User: The target is a DUF4286 domain-containing protein from unclassified Bacteroidota.

Target sequence: MGEGPPNENQRSKTETPERETPTPKPPRMVIYEVNLAVESDRVNEYSAWLEEHVREMLELDGFENAALYARSSPEDTPDEDADAPDRVPEGERHWTVHYHLDSREALDRYLDEDADAMRADADSGGSGGAFFDSATVTERRVLESRKVFSHQER

Starting nanobody, numbered sequentially: QVQLVESGGGLVQAGGSLRLSCAASRRTDGLKAMAWFRQAPGKEREFVAKIGLKLGTTTYGDSVKGRFTISRDKGKNTVYLQMDSLKPEDTAVYYCAAAERFYGSVPEEYFDYWGQGTQVTVSS

This is the structural model for those sequences.
């Protein structure tokens, strides 16, 4: 579950707001995003493993919390059309895990020091067995805050 | 420098129970994980159990799962290993270990501090 293929997505768009106190800047929260494709007939089994894996990730220094999302297109028909007798959900489900880290430095440390161990545990089936055949990491991204917009300001 | 001291080892009959304790010499604010390993004569050291010090997440070796429980005292720098349904093959020196980082896997080299071990002997 950790990281998969090479990470070449270095975001040059990541900037801090430019003010008169450029250094030192306060640490900024980052989101480490892991995108997954999970075989539809293995979703329950994989979900149980993933939840335990996420808890282990949260033991790591700098990991503050995490959230699991299901991804779909805006064009998807979420309603009863999927219930037609001959329509079977096929292929794969698309999930996203967001890990909230307290700084980019914490993420860099994870990538340098912990990622190989966490990925090896997932690949070998660690404590949960060999579930890696039922899911694939399709993408890993780093999201850094640029600006927060709110409709309620004070 | 953290020093780890194990206690609670001894002789016990098969089917019995024993509880090991591991005390750290001072507050463990810099530690992220503690674990138990064991080594029987002529064998390699084997992972037994690990606990994360941030959230209390536990991991067990396959040979002890369901029989052993690792826990910690929230107010102290002490970790316990409750060993139930003991078998002669559980006979070993048990070592407490601690790490400054939590890792998903459990190779020995990930643990920075080690106790001197306590003997557990399970008789038939």

All structures and binding effects here are computed, not measured.

What does G52S/T57S/Y110F do?

Model: In the binder's CDR2, G52 grazes target E59, and T57 hydrogen-bonds to it through backbone and side chain. Y110 in CDR3 rests on target A117. Predicted binding is much weaker, and no reliable pose emerges. Disturbing the loop around E59 may be responsible, but the swaps cannot be separated.

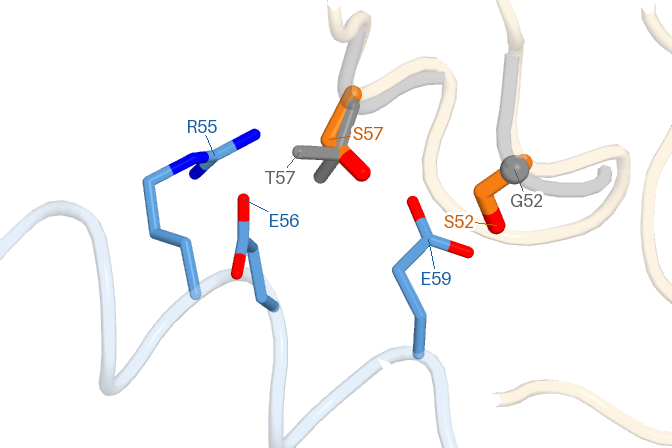
T57S and G52S overlaid on the earlier pose near target R55, E56 and E59, with old side chains gray, new ones orange and target residues blue. Each close-up shows one of several predicted models, with close polar atoms joined by dashes; the text goes by what most predictions agree on, which may be fewer bonds.

User: What about S105E?

Model: S105 in CDR3 lightly brushes target A117 and D121. The swap brings a large predicted loss and leaves the binder's placement uncertain. The added carboxylate is plausibly repelled by D121.

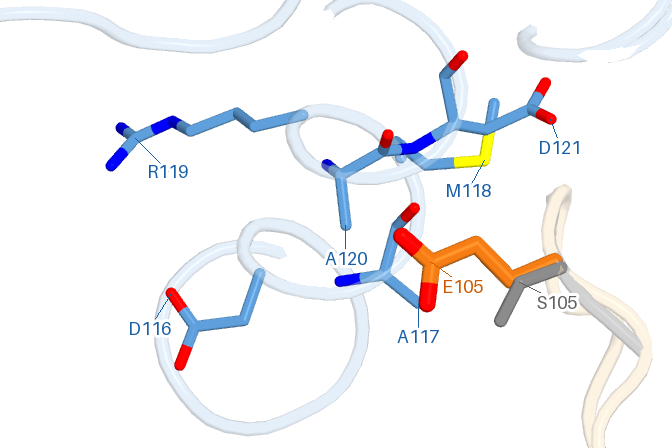
S105E overlaid on the earlier pose near target A117 and D121.

User: And L53I/E100W/F102Y?

Model: Binder L53 skims target E59, E100 has no lasting contact, and F102 lies against target E56 and E59. The predicted effect is strongly negative, with no dependable pose. Extra bulk in CDR3 could spoil the fit, though any of the swaps might contribute.

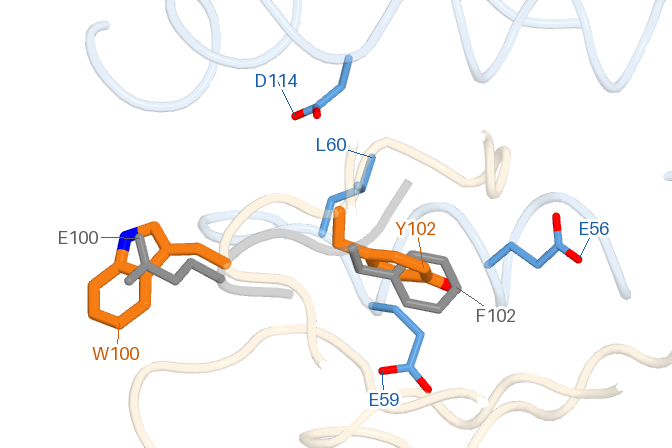
F102Y and E100W overlaid on the earlier pose, with target E56, E59, L60 and D114.

User: How does L55H/Y103K fare?

Model: Binder L55 sits against target L58 and E59, its backbone hydrogen-bonded to E59, while Y103 covers target A117. Predicted affinity is far lower, and the complex is poorly defined. Both swaps make packing residues more polar, which may suit the target's leucine and alanine badly.

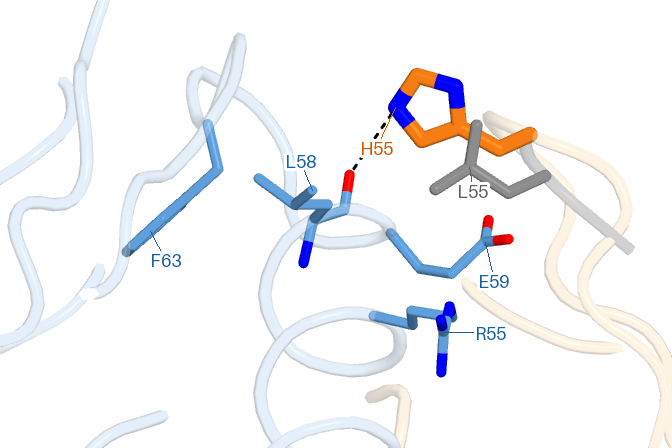
L55H beside target R55, L58, E59 and F63.

User: What happens with T59Y/R101E/Y103R?

Model: Binder T59 just reaches target E56, R101 forms a salt bridge with target E113, and Y103 contacts target A117. The predicted loss is large, with no credible pose. Reversing the charge facing E113 is a likely cause, although this step does not isolate it.

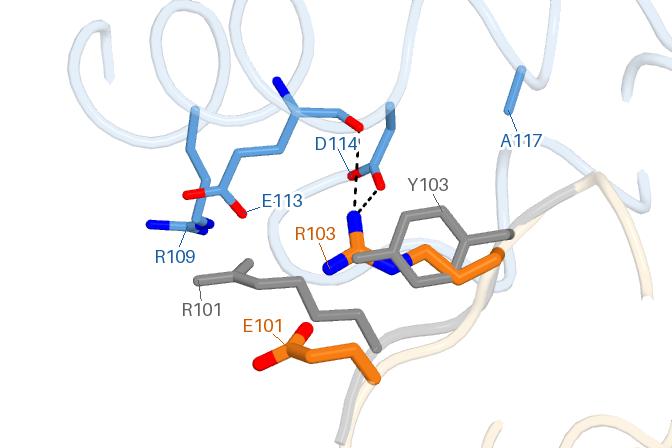
Y103R and R101E near target R109, E113, D114 and A117.

User: What does Y110N do?

Model: The binder's Y110 ring leans on target A117. Predicted binding is stronger with asparagine, so this becomes the working design. N110 makes no persistent target contact, and the contacts do not explain the gain.

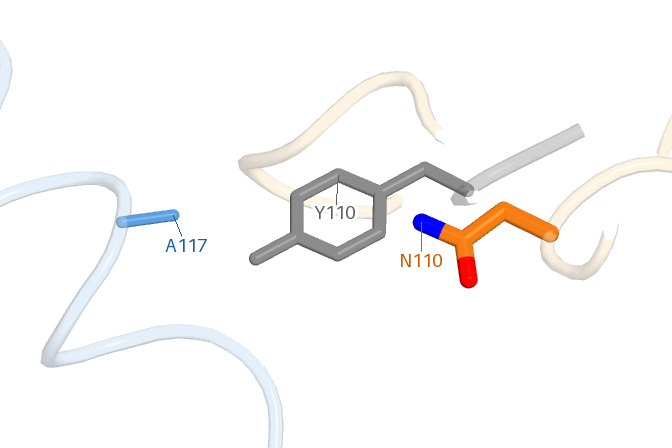
Y110N beside target A117.

User: What about G52Y?

Model: Binder G52 has only glancing contact with target E59. Against the working design, predicted affinity is much lower, and no clear pose forms. With the loops arranged as they are, there may be no room for a ring in place of glycine.

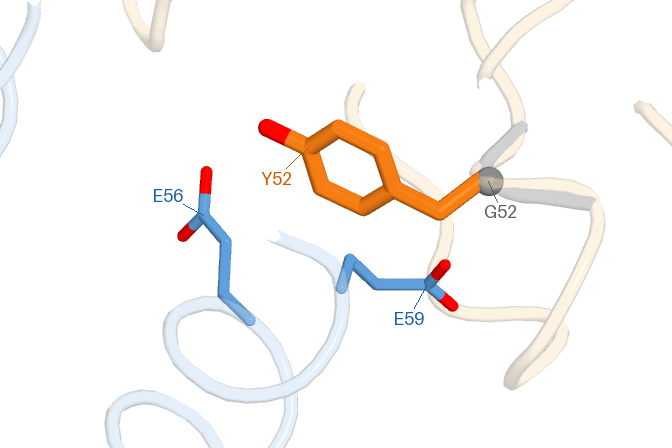
G52Y overlaid on the earlier pose near target E56 and E59.

User: And F102P?

Model: In the working design, F102 lies across target E56, E59 and L60. The swap has a strongly negative predicted effect, leaving no trustworthy pose. Proline removes the aromatic surface and restricts the backbone, which this version of CDR3 apparently cannot accommodate.

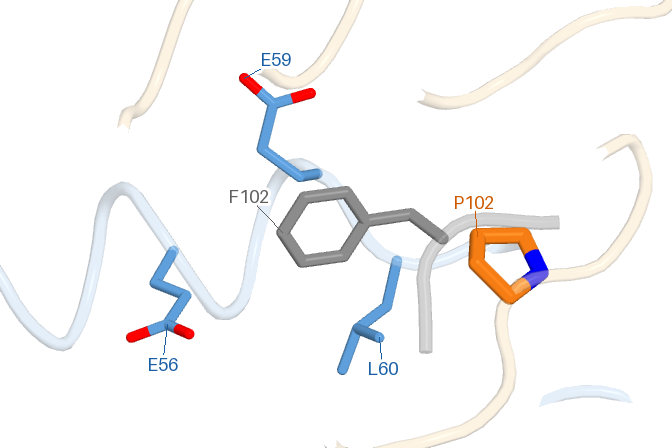
F102P overlaid on the earlier pose near target E56, E59 and L60.

User: How does G52Y/G104H fare?

Model: Binder G52 grazes target E59, and the backbone of G104 hydrogen-bonds to target D114. Predicted binding is far weaker, with the placement unresolved. G52Y already causes a large loss alone, so this step says little about the histidine.

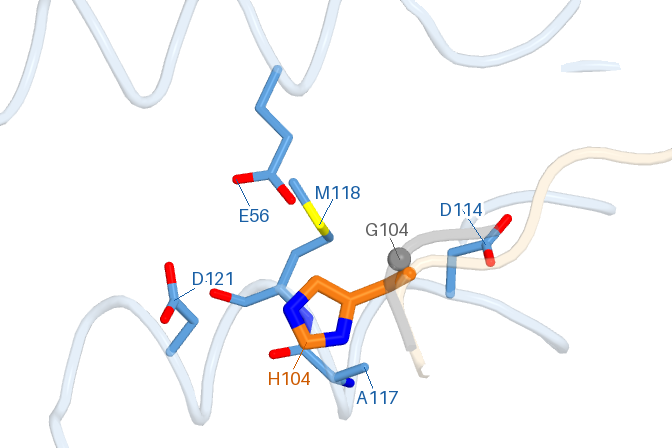
G104H overlaid on the earlier pose near target E56, D114, M118 and D121.

User: What happens with K54P/L55Y/E100S?

Model: Binder K54 hydrogen-bonds to the backbone of target L58 and F63. Both K54 and L55 nestle against target L58 and E59 and offer backbone hydrogen bonds to E59, while binder E100 has no regular partner. A large predicted loss follows, without a reliable pose. Proline is a natural suspect because it lacks both lysine's amine and a backbone NH, but the other swaps may matter too.

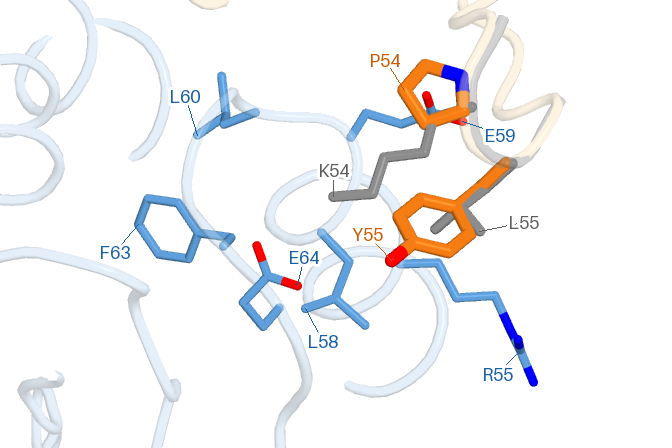
L55Y and K54P overlaid on the earlier pose near target L58, E59, L60 and F63.

User: What does F102P/G104H do?

Model: Binder F102 contacts target E56, E59 and L60, and G104 has its backbone bond to target D114. Predicted affinity is higher, and both swaps join Y110N in the working design.

The pose shifts. P102 keeps the phenylalanine's partners and adds target M118. H104 lies against target W49, E52 and E56, hydrogen-bonding to E56 and, through its backbone, to D121. Binder K50 gains a salt bridge to target E56, and binder K32 reaches target L60. Target E59 gains a bond from the binder's L53 backbone but loses those from G56 and T57.

Since F102P alone is a predicted loss, the histidine makes the difference here, perhaps by anchoring an arrangement in which proline fits.

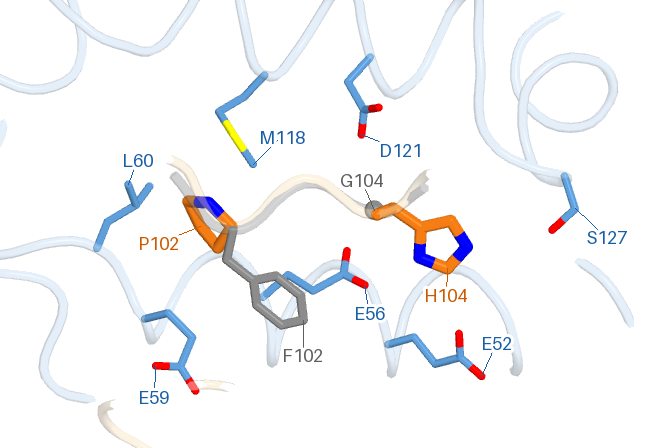
F102P and G104H near target E52, E56, L60, M118 and D121, with the old binder overlaid on the new pose.

User: What about K50T/K54L/R101V?

Model: Binder K50 pairs with target E56, and K54 bonds to the backbone of target L58, L60 and F63. R101 now forms a salt bridge with target D114, bonds to the E113 backbone and touches A117 and M118. Predicted binding is much weaker, and no convincing pose remains. Stripping positive, hydrogen-bonding groups from opposite an acidic surface probably explains it, though each swap's share is unknown.

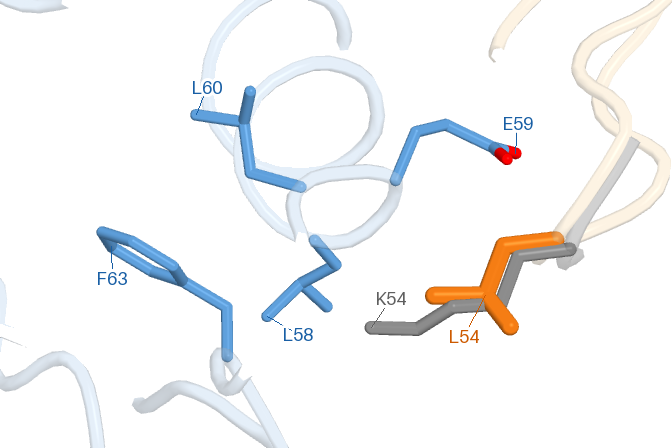
K54L overlaid on the earlier pose near target L58, E59, L60 and F63.

User: And T57Y?

Model: Binder T57 now only brushes target R55 and E59. Predicted affinity is essentially unchanged, so the working design keeps threonine. The tyrosine settles against R55, but that contact seems to add little by itself.

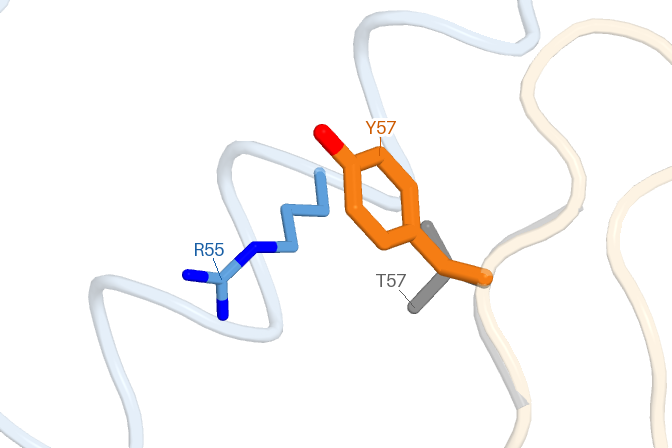
T57Y beside target R55.

User: How does P107S fare?

Model: P107 in CDR3 has no sustained contact with the target. The predicted effect is about neutral, and the swap is not kept. Serine finds no partner either. Binder S105 loses a hydrogen bond to target D121, apparently at little cost.

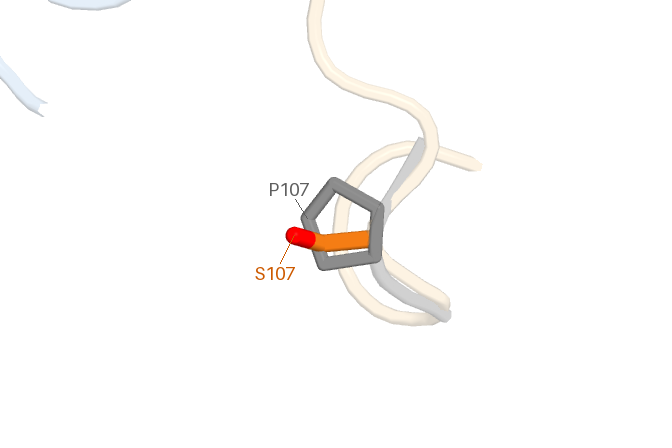
P107S, with no target residue close enough to be drawn.

User: What happens with G52Y/T57Y/P107S?

Model: Binder G52 skims target E59, T57 brushes target R55 and E59, and P107 has no stable partner. The result is a predicted gain, and all three swaps enter the working design.

Y52 hydrogen-bonds to target E56 and lies against E56 and E59, Y57 rests on target R55, and S107 stays unengaged. The binder gives up the K50 salt bridge to E56, the H104 contact with W49 and an S105 hydrogen bond to D121.

The other swaps are each neutral alone, which points to Y52, though a joint effect is possible. Given its large predicted loss earlier, the shifted pose may be what makes room for the ring.

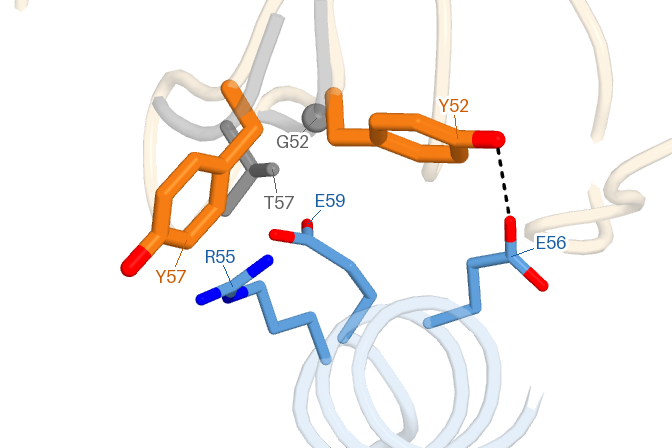
G52Y and T57Y beside target R55, E56 and E59.

User: Which design is best overall?

Model: The one carrying G52Y/T57Y/F102P/G104H/P107S/Y110N, whose predicted binding is far stronger than the starting nanobody's, with a confidently modelled interface.

Final sequence: QVQLVESGGGLVQAGGSLRLSCAASRRTDGLKAMAWFRQAPGKEREFVAKIYLKLGYTTYGDSVKGRFTISRDKGKNTVYLQMDSLKPEDTAVYYCAAAERPYHSVSEENFDYWGQGTQVTVSS

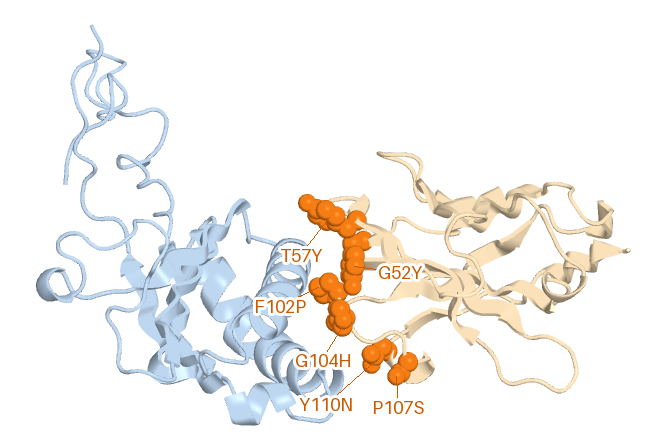
The final complex, with the target pale blue, the binder pale orange and side chains that differ from the start as orange spheres.

User: What does this target want from a binder?

Model: The predictions favor positive charges and hydrogen-bond donors facing two acidic, largely helical stretches. Along the first, the backbone of binder residues 53 to 55 holds target E59, K54 bonds to the target backbone, L55 supplies nonpolar packing against target L58, and K32 pairs with target D61. Along the second, binder R101 pairs with target D114, the Y103 ring covers target A117, M118 and D121, and the backbones of H104 and S105 bond to D121.

Around target E56, they favor proline at binder position 102 together with histidine at 104. With that pair present, tyrosine fits at 52, alongside a tyrosine at 57 facing target R55. Asparagine is preferred to tyrosine at 110, while 107 accepts proline or serine.

They disfavor glutamate at 105, proline at 102 alone, and tyrosine at 52 without the remodelled CDR3. Judging only from combined swaps, replacing binder K54, L55, R101 or Y103 is also best avoided.